The target is nitrogen regulatory protein P-II from Portibacter lacus.

Target sequence: MLFKANVGITNGEKKNDCDGIRSFIIVTSLQCQINSKHFYKVNKTKLMKKIEAIIRSSKFDDVKDALAAIHVDFFTFMEVKGFGKQKGEQVVYRGAVYDVGYIARMKLDIYSKDDDCEEIVNIIMDSAKTGEIGDGKVIVTDISEMWSVRLGTKNESAL

Starting binder sequence: PDPWSQRVLANLPDPADREAARQVMAKLDAGGRLSQDDFRFLLRVFDEARQAGNKILKYMILYLLREGARNNQ

Modelled complex:
């Protein structure tokens, strides 16, 4: 859905809430307009982004592979526990099954340029989604400054 | 050839598509511009990957489309 921006009226089609209105012609049109806009050089006041993705542990490999497919090869991650509306997971301990009141999730922290952020979010959303309660959340936060400990470089140069 | 590019080629069973993808990737590695035929090729493969449920190929082709867009400015 990276190609929806800047399309005004296309082909005279006025789809109300159709999520699948992307024909080959519409995608080609949107790509040309997005290309023009995305490579437009502007003086940026935009900040880098921290992308925090809380996803099902079972989706971690899918999300990792999707990120690698767009050359996002670096991020940090940790296992987290959450409370929510979803039933807790069951745990086997010494041959007994227990129903705990919380669930295991994976939290990924990804740092990106502003211009790359939307694509990264969309790829995480597409690769992590099941459609069920408990799919998680993606949170985007502005980064005031990021420094490379090794190089002493800042922001985009710290990536 | 790098592992990323080899994975693109491995997901394209048609030899003509593999050759077209090689040429597109070589152009992008050189910082070159993509032609309209290059974009039509990538968009066709993107749509075929999407319809086939091949998400990894879909994402990789989307990356190539974005790189082509950046180079053509």
């Amino acid at each position: 859905m990276l190609f929806k921006a800047n399309v005004g009226i296309t082909n005279g089609e006025k789809k109300n809430d159709c999520d699948g209105i992307r024909s080959f012609i519409i995608v080609t049109s949107l790509q040309c307009q997005i290309n023009s806009k995305h490579f437009y050089k502007v003086n940026k006041t935009k900040l880098m982004k921290k992308i925090e993705a809380i996803i099902r542990s079972s989706k971690f490999d899918d999300v990792k592979d999707a990120l690698a497919a767009i050359h996002v090869d670096f991020f940090t991650f940790m296992e987290v526990k959450g409370f929510g509306k979803q039933k807790g997971e069951q745990v086997v301990y010494r041959g007994a099954v227990y129903d705990v009141g919380y669930i295991a999730r994976m939290k990924l922290d990804i740092y990106s340029k502003d211009d790359d952020c939307e694509e990264i979010v969309n790829i995480i959303m597409d690769s992590a989604k099941t459609g069920e309660i408990g799919d998680g959340k993606v949170i985007v936060t502005d980064i005031s400054e990021m420094w490379s400990v090794r190089l002493g470089t800042k922001n985009e140069s710290a990536l | 050839p790098d592992p990323w590019s080899q994975r693109v080629l491995a997901n394209l069973p048609d030899p003509a598509d593999r050759e077209a993808a090689r040429q597109v990737m070589a152009k992008l590695d050189a910082g070159g511009r993509l032609s309209q035929d290059d974009f039509r090729f990538l968009l066709r493969v993107f749509d075929e990957a999407r319809q086939a449920g091949n998400k990894i190929l879909k994402y990789m082709i989307l990356y190539l489309l974005r790189e082509g867009a950046r180079n053509n400015q």

All structures and changes in binding described here are computed predictions, not measurements.

## Variant 1

The binder's fourth helix takes threonine in place of Lys58, phenylalanine in place of Met60 and glycine in place of Ala69. Lys58 forms a salt bridge with target Asp126, Met60 rests against target Ala69, and the binder's own Ala69 has no steady contact.

The variant is a far poorer predicted binder than the starting design, with no reliable pose. Threonine cannot keep the salt bridge, and glycine may weaken the helix.

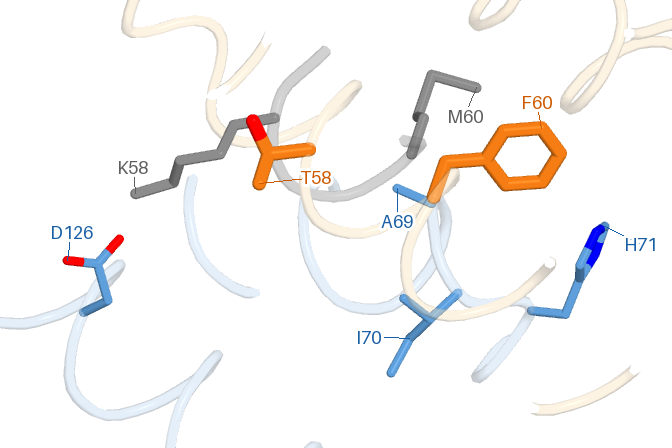
Phe60 and Thr58 near target Ala69, His71 and Asp126, with old side chains gray, new ones orange and target residues blue. Throughout, dashed lines are the polar contacts of just the one model drawn; the description keeps to bonds found in a majority of the models.

## Variant 2

Lysine goes in place of Arg7, which grazes target Asp65 from helix 1, and glutamate in place of Leu43, a helix 3 residue without steady target contact.

This is a better predicted binder and becomes the running best. The pose shifts, but neither new residue touches the target steadily, so contacts do not explain the gain.

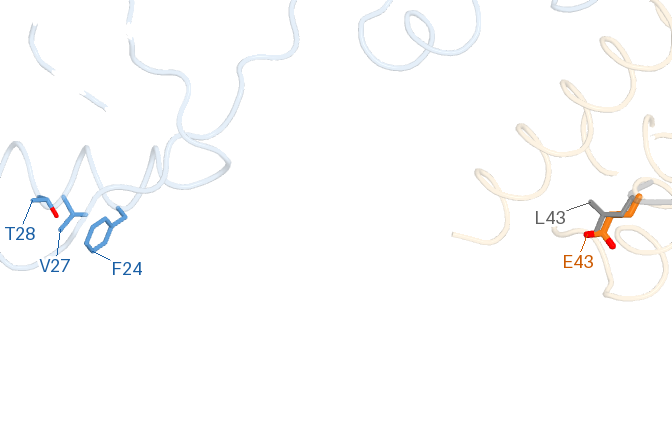
Glu43 with target Phe24, Val27 and Thr28.

## Variant 3

Helix 4 gets asparagine in place of Lys55, leucine in place of Tyr59 and arginine in place of Met60. Lys55 brushes target Asp126, and Met60 meets target Ala69. Tyr59 lies against target Ala66, Ile123 and Asp126, hydrogen-bonding to the aspartate.

A far poorer predicted binder results, with no dependable pose. Leucine lacks tyrosine's ring and hydroxyl, and arginine probably suits the nonpolar contact badly.

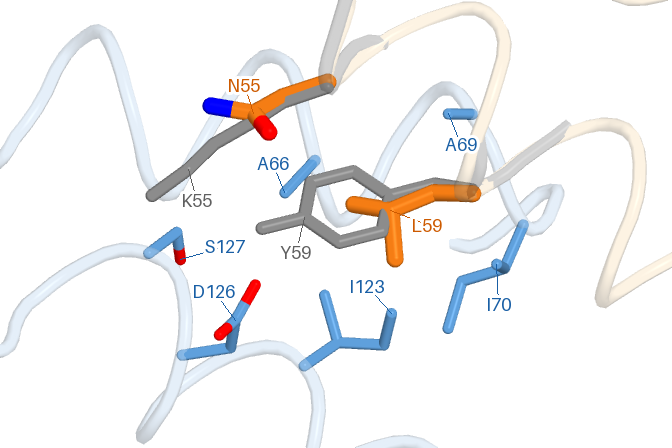
Leu59 and Asn55 overlaid on the earlier pose, near target Ala66, Ile123 and Asp126.

## Variant 4

The swaps are tryptophan in place of Ile56, arginine in place of Tyr59 and isoleucine in place of Met60. The old residues sit against target Asp65, the Ala66/Ile123/Asp126 patch and Ala69, respectively.

The variant is a much poorer predicted binder and cannot be placed confidently. Arginine could pair with target Asp126, but probably covers the neighboring nonpolar surface less well than a ring.

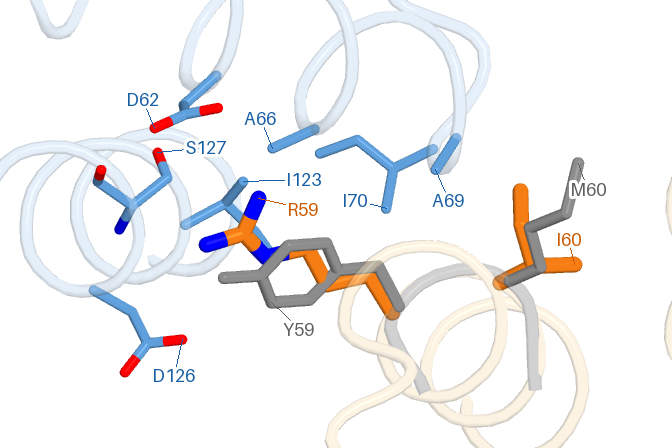
Arg59 and Ile60 overlaid on the earlier pose, near target Ala66, Ala69, Ile123 and Asp126.

## Variant 5

Helix 3 takes lysine in place of Arg50 and arginine in place of Gln51, and helix 4 phenylalanine in place of Leu57. None of the old residues contacts the target steadily.

The result is a better predicted binder, and all three swaps join the running best. The pose moves, yet the new residues also lack steady contacts, so any effect is presumably indirect.

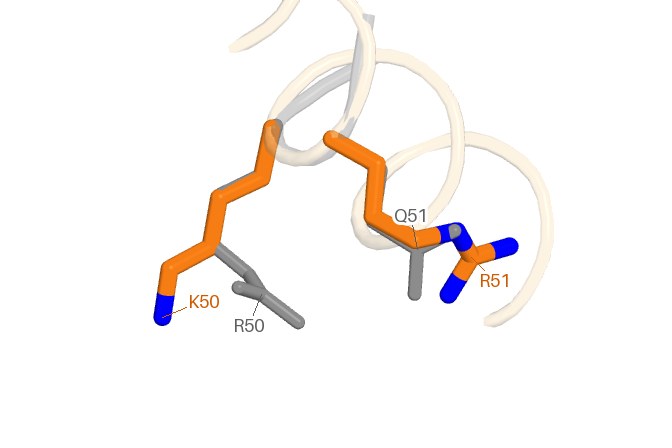
Lys50 and Arg51, with the old binder overlaid on the new pose and no target residue near enough to draw.

## Variant 6

This variant has threonine in place of Trp4, lysine in place of Arg40 and arginine in place of the terminal Gln73. Only Trp4, in helix 1, engages the target, lying against Ala69 and His71 and hydrogen-bonding to the backbone of Ala68 and Ala69.

It is a far poorer predicted binder. In a shifted pose, Thr4 touches only target His71, and the other new residues make no steady contact. Losing the indole's surface and hydrogen bonding is the likeliest cause.

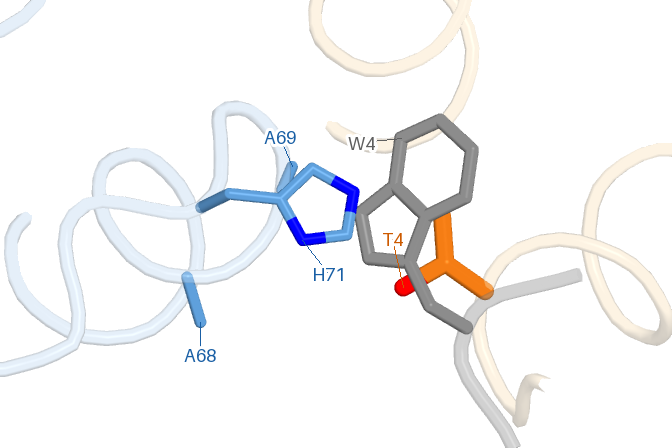
Thr4 beside target Ala68, Ala69 and His71.

## Variant 7

The binder gets histidine in place of Trp4, phenylalanine in place of Met60 and phenylalanine in place of Ala69. Trp4 and Met60 both touch target Ala69, while binder Ala69 has no steady partner.

Again the variant is a far poorer predicted binder, without a trustworthy pose. Histidine has a ring NH but may be too small to stand in for tryptophan, and Phe60 may fit badly too.

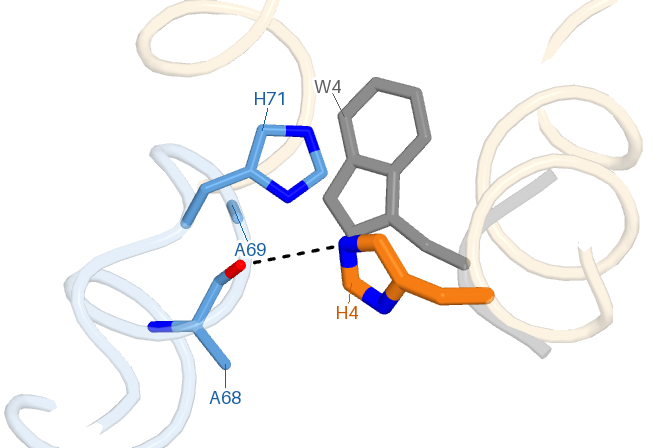
His4 beside target Ala68, Ala69 and His71.

## Variant 8

Here phenylalanine is in place of Trp4, arginine in place of Leu62 and lysine in place of Arg70. Trp4 hydrogen-bonds to the target backbone. On helix 4, Leu62 leans on target Glu119 and Arg70 forms a salt bridge with target Asp116.

This makes a much poorer predicted binder with no settled pose. Phenylalanine's ring has no NH to donate, and the shorter lysine may miss target Asp116.

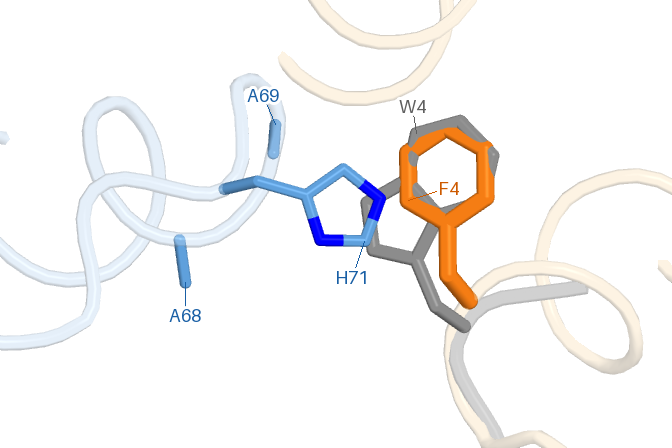
Phe4 overlaid on the earlier pose, beside target Ala68, Ala69 and His71.

## Variant 9

The swaps are isoleucine in place of Phe39, methionine in place of Tyr63 and aspartate in place of Ala69. Of these, only Tyr63, on helix 4, has steady contacts, with target Ile70 and His71.

The variant is a far poorer predicted binder, and its pose is uncertain. A flexible chain may cover these residues less well than a ring, though the other swaps could disturb the binder's fold.

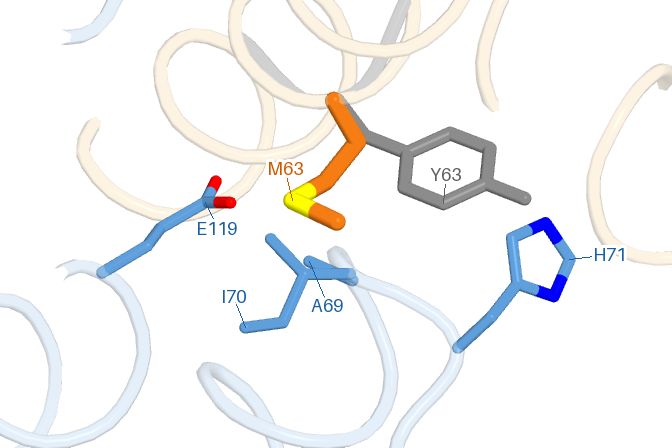
Met63 overlaid on the earlier pose, near target Ile70, His71 and Glu119.

## Variant 10

Histidine goes in place of Tyr63, which rests on target Ile70 and His71, and glutamine in place of Glu67, which has no steady contact.

The variant is about as good a predicted binder as the running best, which stays. His63 keeps the old contacts and also touches and hydrogen-bonds to target Glu119, while Gln67 finds no steady partner. The pose shifts and Trp4 loses its hydrogen bond to target Ala68, perhaps cancelling the gain.

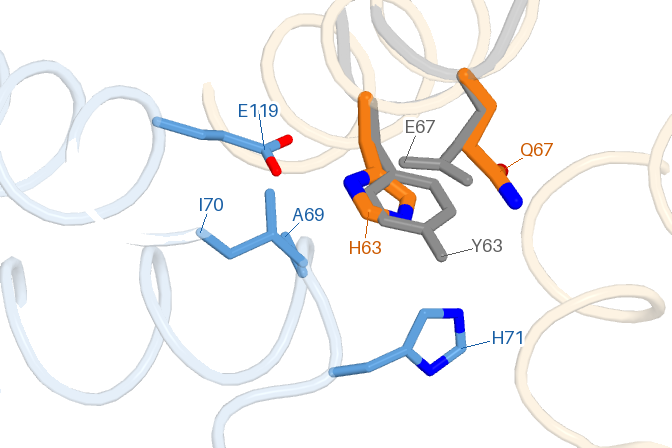
His63 and Gln67 near target Ile70, His71 and Glu119, with the old binder overlaid on the new pose.

## Variant 11

The binder takes phenylalanine in place of Tyr59, tyrosine in place of Leu65 and isoleucine in place of Gln73. Tyr59 covers target Ala66 and Ile123 and hydrogen-bonds to target Asp126; the others have no steady contacts.

It is a much poorer predicted binder, lacking a reliable pose. Phenylalanine removes only the hydroxyl, suggesting that this hydrogen bond matters, although the bulkier Tyr65 could share the blame.

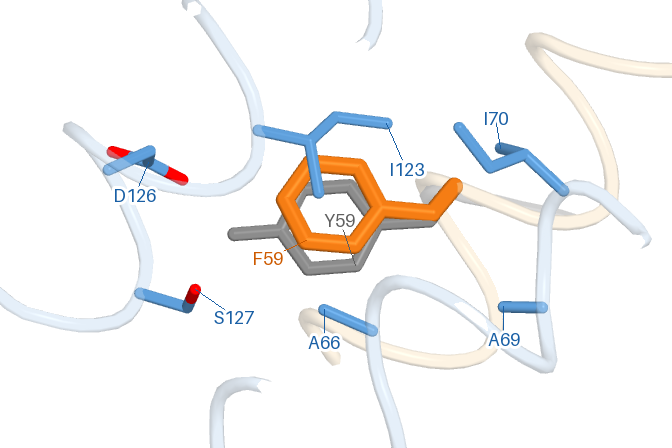
Phe59 overlaid on the earlier pose, near target Ala66, Ile123 and Asp126.

## Variant 12

This variant puts glutamate in place of Tyr63, which meets target Ile70 and His71, and lysine in place of Arg70, the partner of target Asp116.

The outcome is a far poorer predicted binder. In the shifted pose, Glu63 keeps those contacts but brings its negative charge close to target Glu119, and Lys70 loses the salt bridge. Both changes probably hurt on this acidic surface.

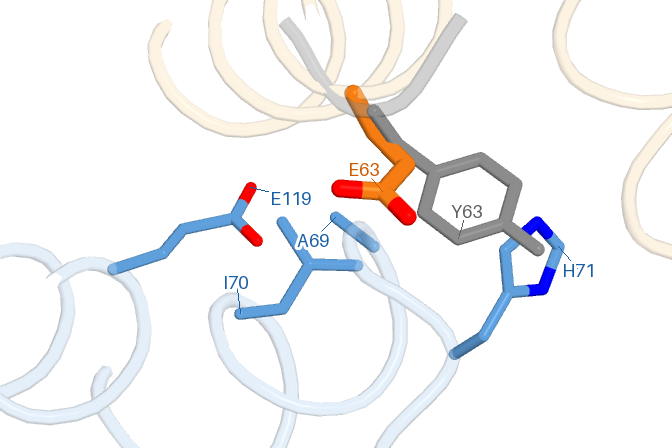
Glu63 near target Ile70, His71 and Glu119.

## Variant 13

The swaps are valine in place of Leu62, asparagine in place of Arg70 and tryptophan in place of Gln73. Leu62 touches target Glu119, Arg70 pairs with target Asp116, and Gln73 has no steady partner.

This is a far poorer predicted binder with no convincing pose. Neutral asparagine cannot form the salt bridge, and valine is less suited to a helix than leucine.

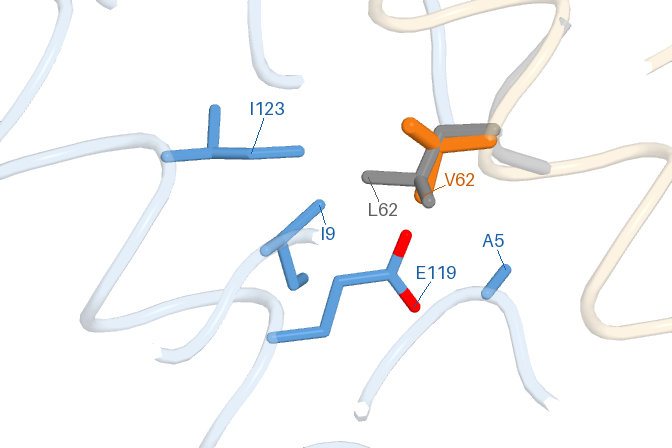
Val62 overlaid on the earlier pose, near target Glu119 and Ile123.

## Variant 14

Glutamate goes in place of Asp29, glutamate in place of Leu62 and histidine in place of Tyr63. Asp29, in helix 2, has no steady contact; Leu62 touches target Glu119, and Tyr63 target Ile70 and His71.

The variant is a better predicted binder, and the running best takes all three swaps. The pose shifts, and neither glutamate contacts the target steadily. His63 retains tyrosine's contacts while also touching and hydrogen-bonding to target Glu119. That plausibly helps, but His63 brought no net gain in variant 10, so credit belongs to the combination.

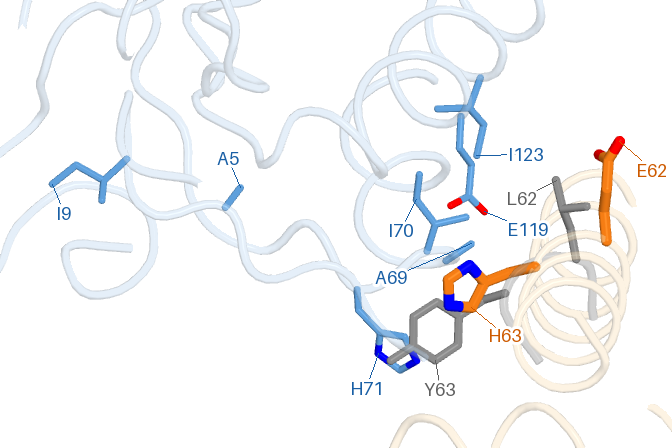
His63 and Glu62 near target Ile70, His71, Glu119 and Ile123.

## Variant 15

Helix 4 gets leucine in place of Tyr59 and serine in place of Arg70. Tyr59 now touches target Ser127 as well as Ala66, Ile123 and Asp126. Arg70 pairs with target Asp116 and hydrogen-bonds to the backbone of target Asp115.

A much poorer predicted binder results, with no dependable pose. The likely reason is that leucine cannot hydrogen-bond through its side chain and serine is short and uncharged.

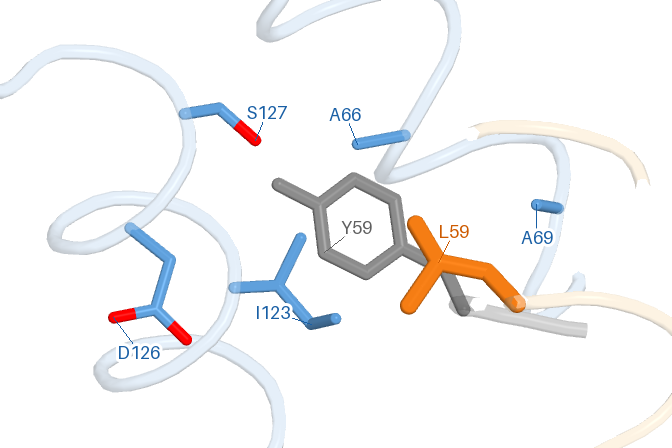
Leu59 near target Ala66, Ile123, Asp126 and Ser127.

## Variant 16

The binder has phenylalanine in place of Trp4 and tyrosine in place of His63. Trp4 hydrogen-bonds to the backbone of target Ala68 and Ala69, and His63 to target Glu119.

It is a far poorer predicted binder and cannot be placed confidently. Earlier running bests accommodate Tyr63, so losing tryptophan is the stronger suspect.

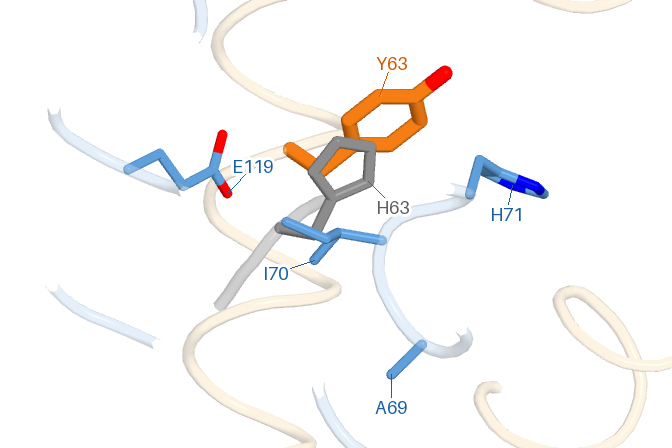
Tyr63 near target Ile70, His71 and Glu119.

## Variant 17

The swaps are leucine in place of Ile56, glutamate in place of Tyr59 and histidine in place of Arg66. Ile56 touches target Asp65, and Tyr59 the patch around target Asp126. Arg66, also on helix 4, forms a salt bridge with target Glu119 and hydrogen-bonds to the backbone of target Asp115.

The variant is a far poorer predicted binder, with no reliable pose. Glu59 would probably repel target Asp126, and mostly neutral histidine is a weak substitute for arginine.

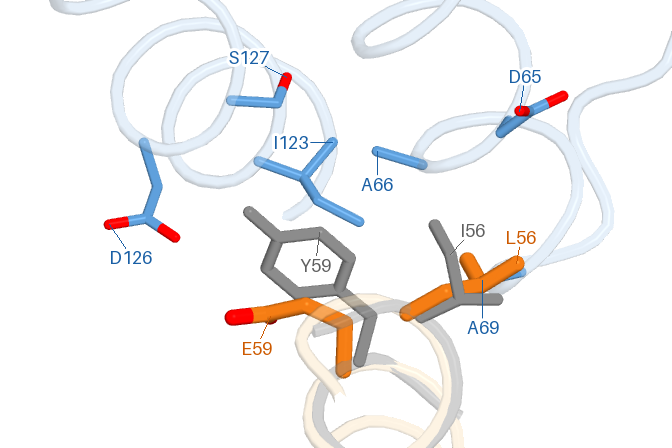
Glu59 and Leu56 overlaid on the earlier pose, near target Asp65, Ala66, Ile123 and Asp126.

## What the target wants

The best design is variant 14, which also carries the swaps of variants 2 and 5. It is a far better predicted binder than the start, with a confidently modelled interface.

Final binder sequence: PDPWSQKVLANLPDPADREAARQVMAKLEAGGRLSQDDFRFLERVFDEAKRAGNKIFKYMIEHLLREGARNNQ

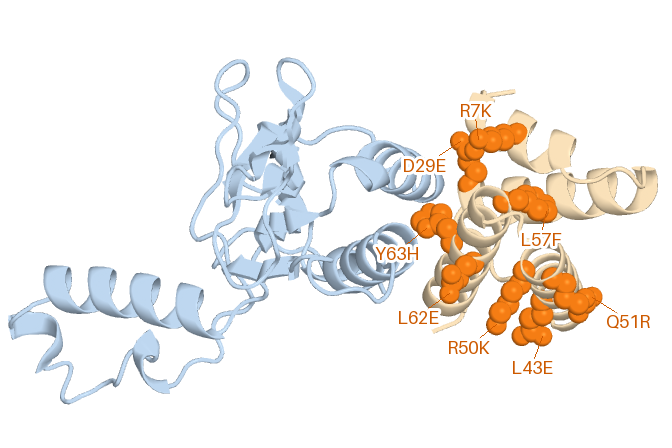
The final complex, with the target pale blue, the binder pale orange and side chains that differ from the start as orange spheres.

The predictions favor rings that can also hydrogen-bond: binder Trp4 at target Ala68, Ala69 and His71, Tyr59 across target Ala66, Ile123, Asp126 and Ser127, and His63 at target Ile70, His71 and Glu119, where tyrosine is also tolerated. Nonpolar Ile56 and Met60 rest on target Asp65 and Ala69. Positive side chains meet the target's acids, with binder Lys58 at Asp126, Arg66 at Glu119 and Arg70 at Asp116.

Since swaps always come in groups, individual roles are inferred. The predictions argue against replacing Trp4, Tyr59, Met60 or Arg70, even conservatively. They also disfavor acids at binder positions 59 and 63, facing target Asp126 and Glu119, although binder Glu67 is tolerated near the latter.